# Nanobody replacements against a DUF4160 protein

The target is a bacterial DUF4160 domain-containing protein: MTVHQPVHPEWSLEAENELFEMANLYPRDTGLPMTVWVSPRGNARHDVRVKVCRPHGDRMIVEDTAVVGVRPEPRVIEGPLATADFHRVAAWIRLNEAALVGYWDGDLSTGQFVRALQTV

The starting nanobody, numbered sequentially rather than by an antibody scheme, is: QVQLVESGGGLVQAGGSLRLSCAASGSTDDIFQMGWYRQAPGKQRELVAAIDWKDRTKYADSVKGRFTISRDNAKNTVYLQMNSLKPGDTAVYYCNLVKNEDFIPVDYWGQGTQVTVSS

Predicted structure:
Amino acid sequence: MTVHQPVHPEWSLEAENELFEMANLYPRDTGLPMTVWVSPRGNARHDVRVKVCRPHGDRMIVEDTAVVGVRPEPRVIEGPLATADFHRVAAWIRLNEAALVGYWDGDLSTGQFVRALQTV
Amino acid sequence: QVQLVESGGGLVQAGGSLRLSCAASGSTDDIFQMGWYRQAPGKQRELVAAIDWKDRTKYADSVKGRFTISRDNAKNTVYLQMNSLKPGDTAVYYCNLVKNEDFIPVDYWGQGTQVTVSS
């Protein structure tokens, strides 16, 4: 399970710079076959979504991704995503909707979010 | 792209106060955090204060209790109220903004404003 800080020269050396974080989740963290990215909302004008690496494994191929919405029901926002993979991701999203929304809204820290996750 | 415009720097006597402002313009969607860093001659740039989108704040130990960061969401503007200034606070102060660009955190920086605290 991996917690990522912003890439910033001064930030990488400062433990107290944990105000902003994002989460990269590997197959071992989720039970999904691919890597997943999750972020807090900030001042975004859209609702919570997750980004998935279309190739399976621990890979983080930024050019080969899909985006899946969380609510009111999981749906592909930016694709394509293979039907079997969508069903797996959707199941994980439904299982973890409260945690995903809590992290998006800033109600959960990254550590709290990661501890709340359940695997599929 | 985001542009950051800083103001409020200057010369002040020790014990005095200054208020720095930084206004963000351009593509201001998906802002996670704004803050202030400073750099004195011969030293590395250091965090002074940061405030995130939930108004959570962080301060360097050296300024805690003397400096206050705040923001105005409607104007995408962050402020640094600096009280009880000391000669050691003399530095160029840089505004910083962190935004989410497609699940990648990206930093933007202002040009800096000089703060000089005289004895």

Nothing here is measured in a laboratory: the structures are predicted, and each effect is judged by a computed interface score.

1. In the binder's CDR1, Asp30 hydrogen-bonds through its backbone to target Asn43 and rests against target Ala44. What does Asp30→Ser do? The candidate ranks far higher and becomes the parent sequence. Serine keeps the backbone bond and leaves Ala44. Binder Gln33 and Asp52 now reach target Leu19, and Gln33 also meets target Phe20, although binder Asp29 loses its salt bridge to target Arg45. A small, uncharged side chain probably lets the loop settle more favorably.

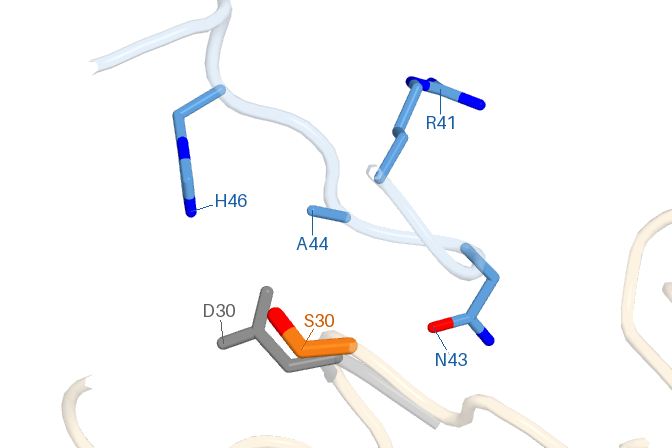
Asp30→Ser near target Asn43 and Ala44, with the old side chain gray, the new one orange and target residues blue. In every panel, a dashed line is a polar contact in that particular model; the description keeps to bonds found in a majority of the models.

2. In CDR2, Trp53 lies against target Pro40 and Gly42, while Thr57 grazes target Leu19. How does Trp53→Ser with Thr57→Met fare? Predicted binding is sharply reduced, and the parent stays. No reliable pose emerges. Serine cannot cover the flat proline and glycine surface as an indole ring does, which is a plausible cause, but the methionine may contribute.

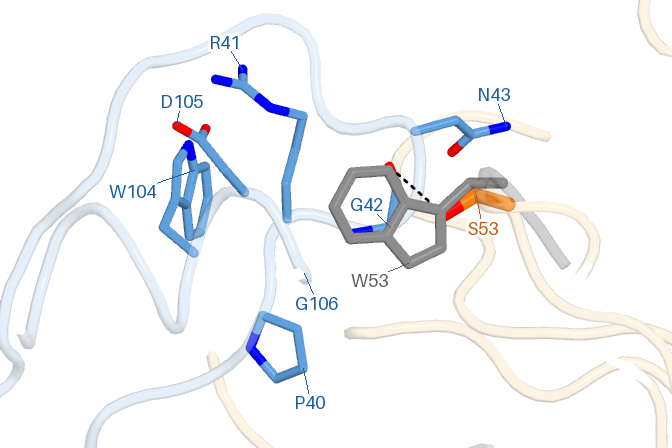
Trp53→Ser beside target Pro40, Arg41 and Gly42.

3. Binder Asp29 only brushes target Asn43, to which Ser30 makes its backbone bond. What follows from Asp29→Thr with Ser30→Gly? The modelled interface deteriorates, so neither is kept. Both positions retain their contacts, but binder Gln33 and Asp52 lose theirs with the target's Leu19–Phe20 stretch. Glycine may loosen the loop, though its effect cannot be separated from the threonine's.

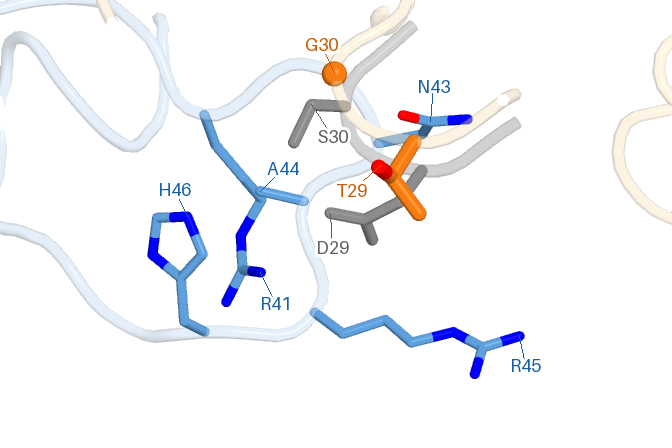
Asp29→Thr and Ser30→Gly near target Asn43, Ala44 and Arg45.

4. Binder Phe32 touches target Phe20, Met22, Pro40 and Gly42, and binder Asp52 sits against target Leu19. Where does Phe32→Leu with Asp52→Asn rank? It ranks higher, and both replacements enter the parent sequence. Leu32 touches only Phe20, while Asn52 adds a hydrogen bond to the Leu19 backbone. Binder Gln33 and Tyr37 also gain bonds to target Asn17. An amide can donate a hydrogen bond where a carboxylate cannot, which may explain the gain, although the smaller leucine could also help the surfaces meet.

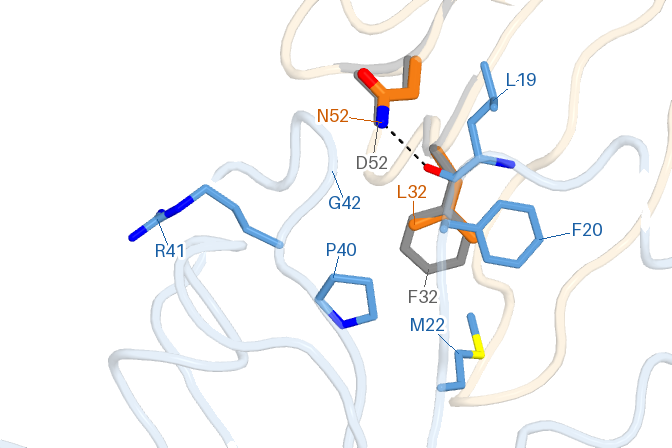
Phe32→Leu and Asp52→Asn among target Leu19, Phe20, Met22 and Pro40.

5. Phe103 in CDR3 nestles among target Trp37, Val38, Ser39, Arg49, Val50 and Lys51, whereas binder Thr57 hardly meets target Leu19. What is the effect of Thr57→Val with Phe103→Met? The candidate is far inferior by the score and is dropped. The model cannot place it with confidence. A flexible methionine probably fills this strand-lined pocket less well than a rigid ring, though the valine is not tested alone.

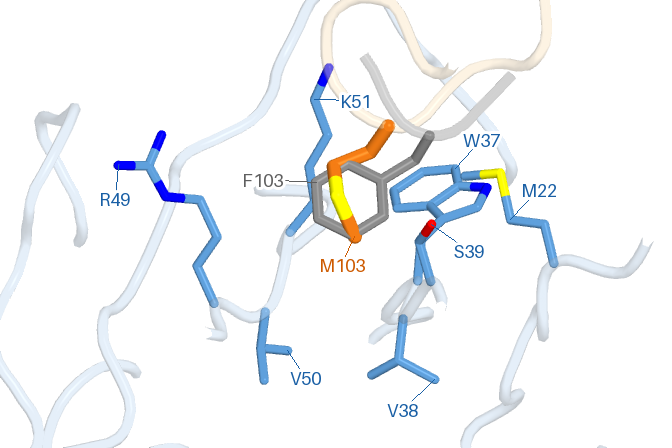
Phe103→Met beside target Trp37, Ser39, Arg49 and Lys51.

6. Pro105 in CDR3 leans on target Phe20 and Met22. How does the interface respond to Pro105→Gly? Predicted affinity falls, and proline stays. Glycine makes only a glancing contact with Met22. Binder Leu32 picks up target Pro40, but binder Gln33 and Tyr37 lose their hydrogen bonds to the target. Proline likely supplies both a nonpolar surface and a stiff loop.

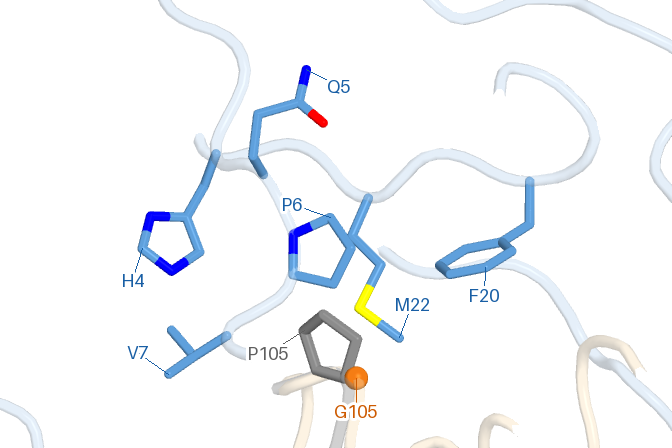
Pro105→Gly next to target Phe20 and Met22.

7. Binder Asp102 holds target Lys51 by a backbone hydrogen bond and a salt bridge, and binder Pro105 covers target Phe20 and Met22. What comes of Asp102→Asn with Pro105→Ser? This candidate ranks lower and is set aside. Asn102 keeps the backbone bond but has no charge to pair with the lysine, and Ser105 touches only Phe20. Either loss could account for the result.

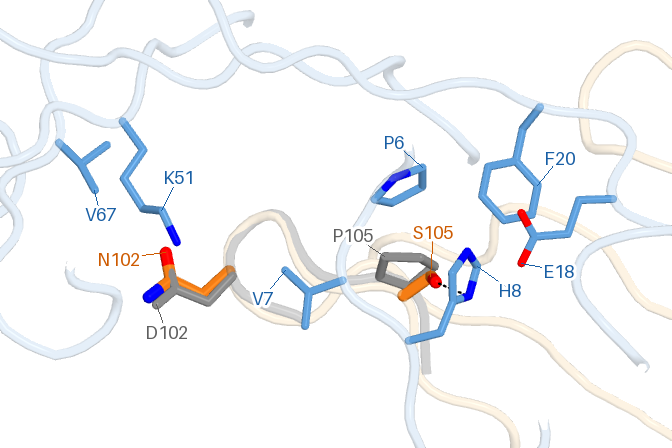
Asp102→Asn and Pro105→Ser with target Phe20 and Lys51.

8. Leu32 in CDR1 rests on target Phe20. What happens with Leu32→Pro? Predicted binding drops steeply, so leucine remains. There is no trustworthy pose to inspect. Proline restricts the backbone and lacks an amide hydrogen, so it may distort a loop whose neighboring residues bind both target Asn43 and target Leu19.

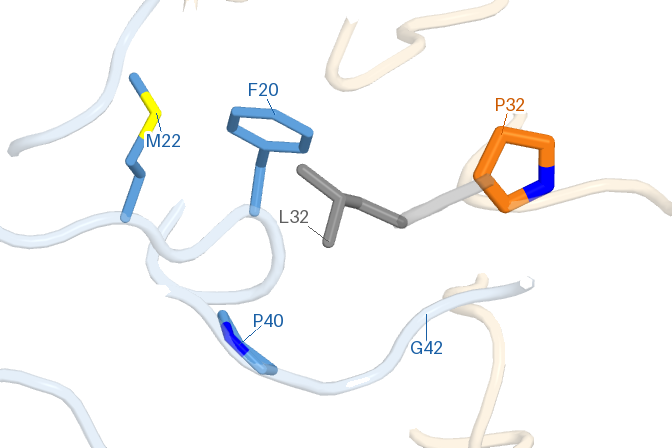
Leu32→Pro near target Phe20, Met22 and Pro40.

9. Binder Asp29 now touches target Ala44 and bonds to the backbone of target Arg45. In CDR3, Asn100 contacts target Met22 and bonds to target Ser39. How does Asp29→Asn with Asn100→Leu compare? It ranks far lower, leaving the parent unchanged. The nanobody docks differently, with Asn29 at target Gly106, Leu108 and Thr110, and Leu100 against target Ser39 and Pro40. Leucine's side chain cannot hydrogen-bond to Ser39, which may undermine the earlier pose, but either replacement could be responsible.

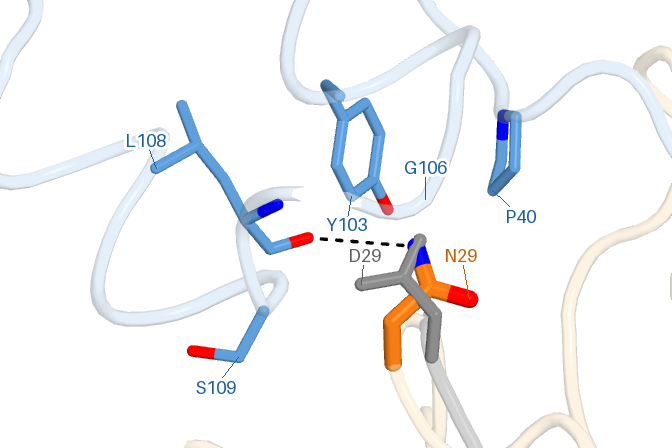
Asp29→Asn near target Gly106 and Leu108, with the parent binder overlaid on the candidate's pose.

10. Binder Ser30 makes a backbone bond to target Asn43, and Ala50 in CDR2 skims target Leu19. What do Ser30→Pro and Ala50→Leu do together? The pair is inferior by the score and is not retained. Leu50 reaches target Asn17 and Leu19, Pro30 meets target Ala44, and binder Asp29 regains its salt bridge to target Arg45. However, binder positions 28 and 30 lose their bonds to Asn43, and binder Tyr37 loses its bond to Asn17. Proline may disrupt the loop's backbone bonding, or leucine may crowd Asn17.

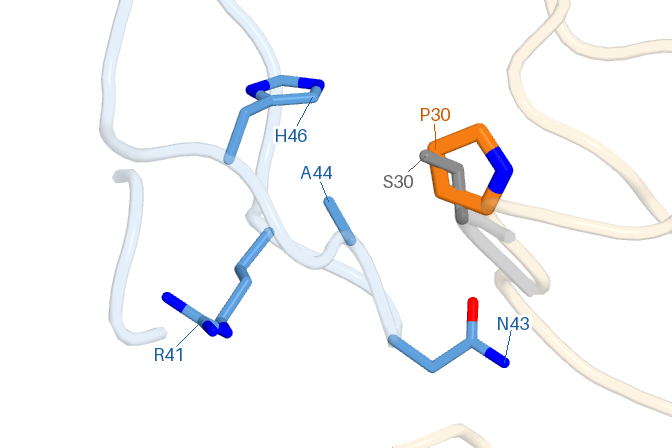
Ser30→Pro beside target Asn43 and Ala44.

11. Binder Thr28 bonds through its backbone to target Asn43, while binder Asp102 pairs with target Lys51. What is the result of Thr28→Tyr with Asp102→Tyr? The modelled interface deteriorates severely, and both are discarded. No dependable placement is found. The loss of the charge facing Lys51 is one possible reason, and the bulk of either new ring is another.

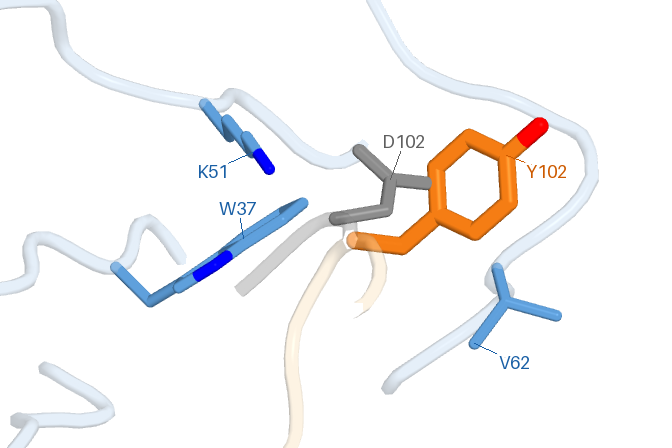
Asp102→Tyr near target Trp37, Lys51 and Val62.

12. Binder Asn100 contacts target Met22 and Ser39, and binder Asp107, late in CDR3, lightly touches target His8, Ser12 and Leu13. How does Asn100→Asp with Asp107→Ser perform? Predicted affinity rises, making this the new parent sequence. Asp100 keeps the same contacts, including the Ser39 hydrogen bond. Ser107 lies against target Glu14 and bonds to it, framework Trp109 bonds to it too, and framework Arg45 meets target Leu13. Exchanging an acid for a hydroxyl plausibly removes repulsion from Glu14, though the two replacements arrive together.

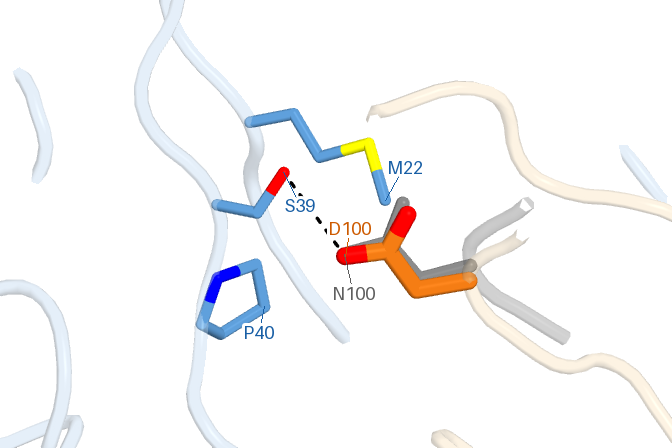
Asn100→Asp beside target Met22, Ser39 and Pro40.

13. Binder Asp100 bonds to target Ser39 and touches target Met22, which binder Ile104 just grazes. What does Asp100→Asn with Ile104→Thr bring? Predicted binding is essentially unchanged, and the parent is kept. Asn100 makes the same contacts, and Thr104 only brushes target Val7 and Met22. Binder Asp29 loses some packing, while binder Asp102 is no longer close to the like charge of target Glu78. Unless the replacements offset each other, position 100 accepts either polar residue, which points to Ser107 as the likelier source of the preceding gain.

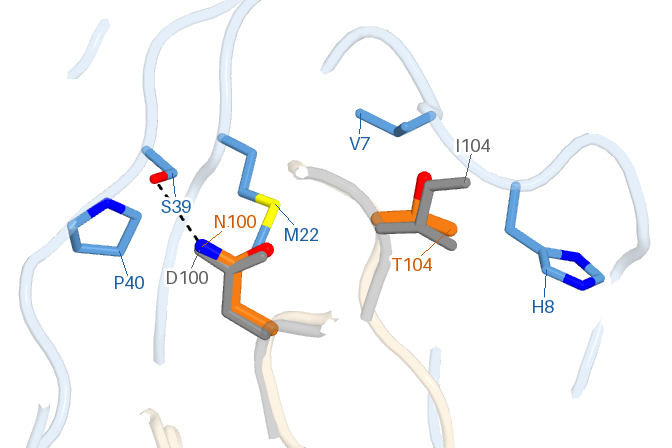
Asp100→Asn and Ile104→Thr near target Val7, Met22 and Ser39.

14. Gln33 in CDR1 hydrogen-bonds to the backbone of target Asn17 and Leu19 and lies against target Phe20. Where does Gln33→Val leave the design? It ranks lower, so glutamine stays. Valine touches Leu19 and Phe20 but makes neither bond, and framework Tyr37, Arg45 and Leu47 lose contacts with target Asn17 or Leu13. Despite the nonpolar side chains nearby, this stretch of exposed target backbone appears to need a long polar partner.

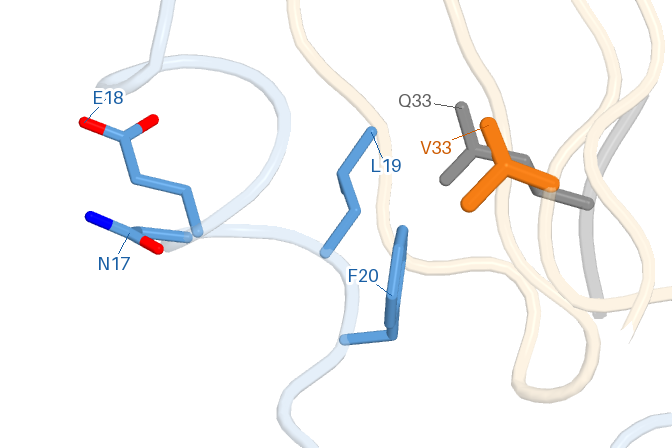
Gln33→Val against target Asn17, Leu19 and Phe20.

15. Binder Ser30 bonds to target Asn43, and binder Asn52 both touches target Leu19 and bonds to its backbone. What follows from Ser30→Ile with Asn52→Arg? Predicted affinity falls markedly, and the parent stands. The pose is too uncertain to yield contacts. Both replacements put larger side chains where compact ones sit, so crowding at either site is a reasonable guess.

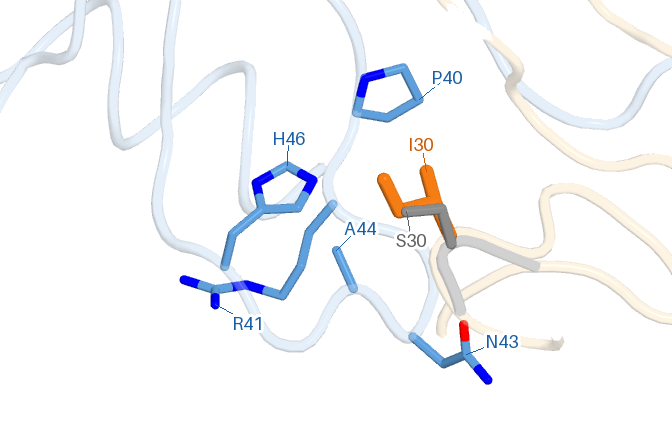
Ser30→Ile near target Asn43 and Ala44, with the candidate overlaid on the parent's pose.

16. The contact between binder Ser30 and target Asn43 runs through the serine's backbone. What does Ser30→Tyr do alone? The candidate is inferior by the score and is not carried forward. Tyrosine keeps that bond, touches target Ala44 and His46, and hydrogen-bonds to His46. Meanwhile, binder Asp29 loses its hold on target Ala44 and Arg45. The ring seems to win its contacts by displacing its neighbor.

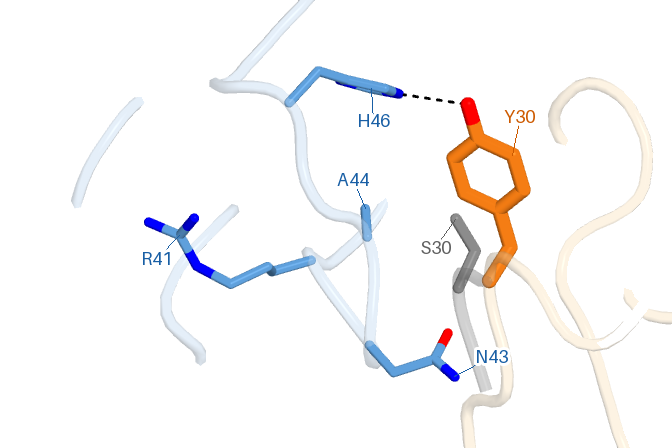
Ser30→Tyr beside target Asn43, Ala44 and His46.

17. Binder Asn52 bonds to the target Leu19 backbone, and binder Phe103 fills the pocket between target Trp37 and Lys51, now reaching target Val67 too. How does Asn52→Asp with Phe103→Tyr fare? Predicted binding is greatly reduced, and neither is adopted. The pose shifts: Asp52 scarcely touches Leu19, Tyr103 loses target Arg49, Val50 and Val67, and binder Asp29 leaves target Ala44 and Arg45. The lost amide donor, a hydroxyl that fits the pocket poorly, or both may be the cause.

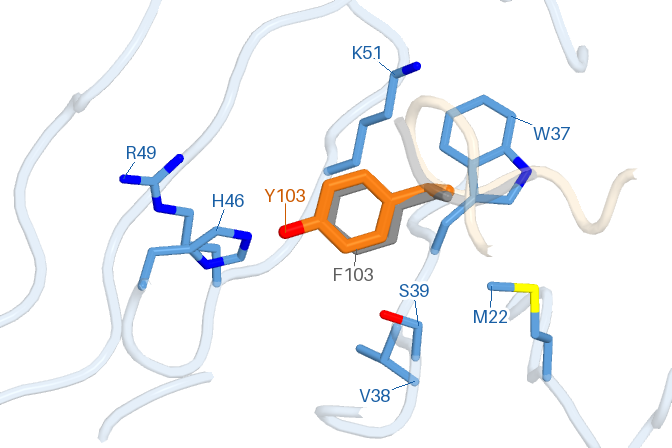
Phe103→Tyr among target Trp37, Ser39, Arg49 and Lys51.

18. Binder Phe103 contacts the target's Trp37–Ser39 and Arg49–Lys51 segments, along with Val67. What is the effect of Phe103→Ile? The modelled interface deteriorates sharply, so phenylalanine remains. Isoleucine touches only target Trp37, Lys51 and Val62, and the salt bridge to Lys51 passes from binder Asp102 to binder Asp100. This single replacement suggests that hydrophobicity is not enough, and that the pocket suits the reach and flat shape of a phenyl ring.

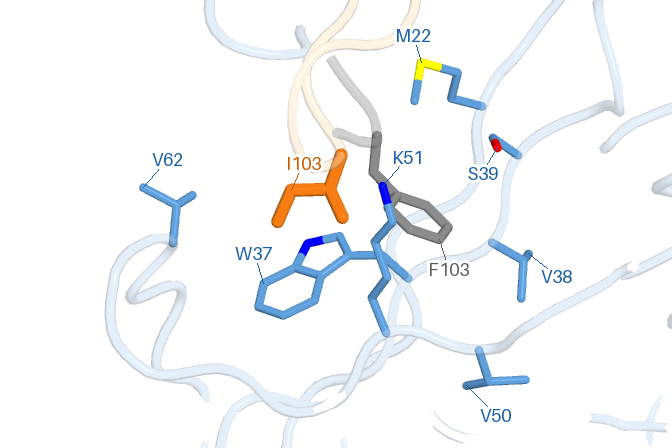
Phe103→Ile with target Trp37, Val50, Lys51 and Val62.

The best design overall is candidate 12, which carries Asp30→Ser, Phe32→Leu, Asp52→Asn, Asn100→Asp and Asp107→Ser. It ranks far above the starting nanobody, and its interface is predicted with confidence.

Its sequence is: QVQLVESGGGLVQAGGSLRLSCAASGSTDSILQMGWYRQAPGKQRELVAAINWKDRTKYADSVKGRFTISRDNAKNTVYLQMNSLKPGDTAVYYCNLVKDEDFIPVSYWGQGTQVTVSS

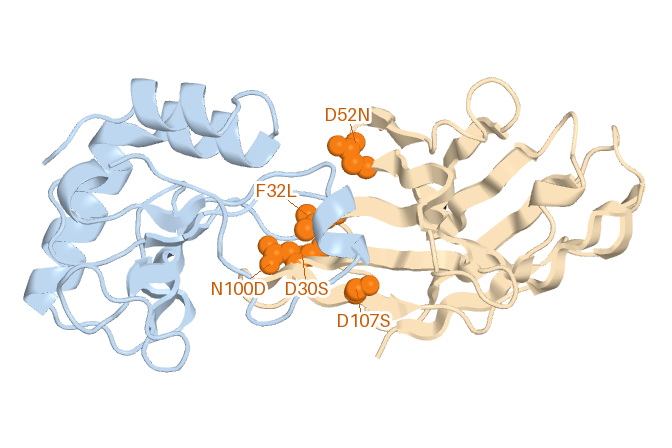
The whole final complex, with the target pale blue, the binder pale orange and side chains that differ from the start as orange spheres.

Against this target, the predictions favor a CDR3 with phenylalanine at 103 in the pocket between target Trp37 and Lys51, and proline at 105 over target Phe20 and Met22. In CDR1, they favor a small serine at 30, within a loop that binds target Asn43 through its backbone, and glutamine at 33 to hydrogen-bond the backbone of target Asn17 and Leu19.

Paired replacements give weaker support to leucine at binder position 32 against target Phe20, asparagine at 52 beside target Leu19, and tryptophan at 53 over target Pro40 and Gly42. They likewise favor aspartate or asparagine at 100 for target Ser39, an acid at 102 for target Lys51, and a neutral hydroxyl at 107 for target Glu14.

The predictions argue against bulk at binder position 30, proline at 32, glycine at 105, a nonpolar residue at 33 and giving up the phenyl ring at 103. Added contacts at one position are of little use when they cost the hydrogen bonds around it.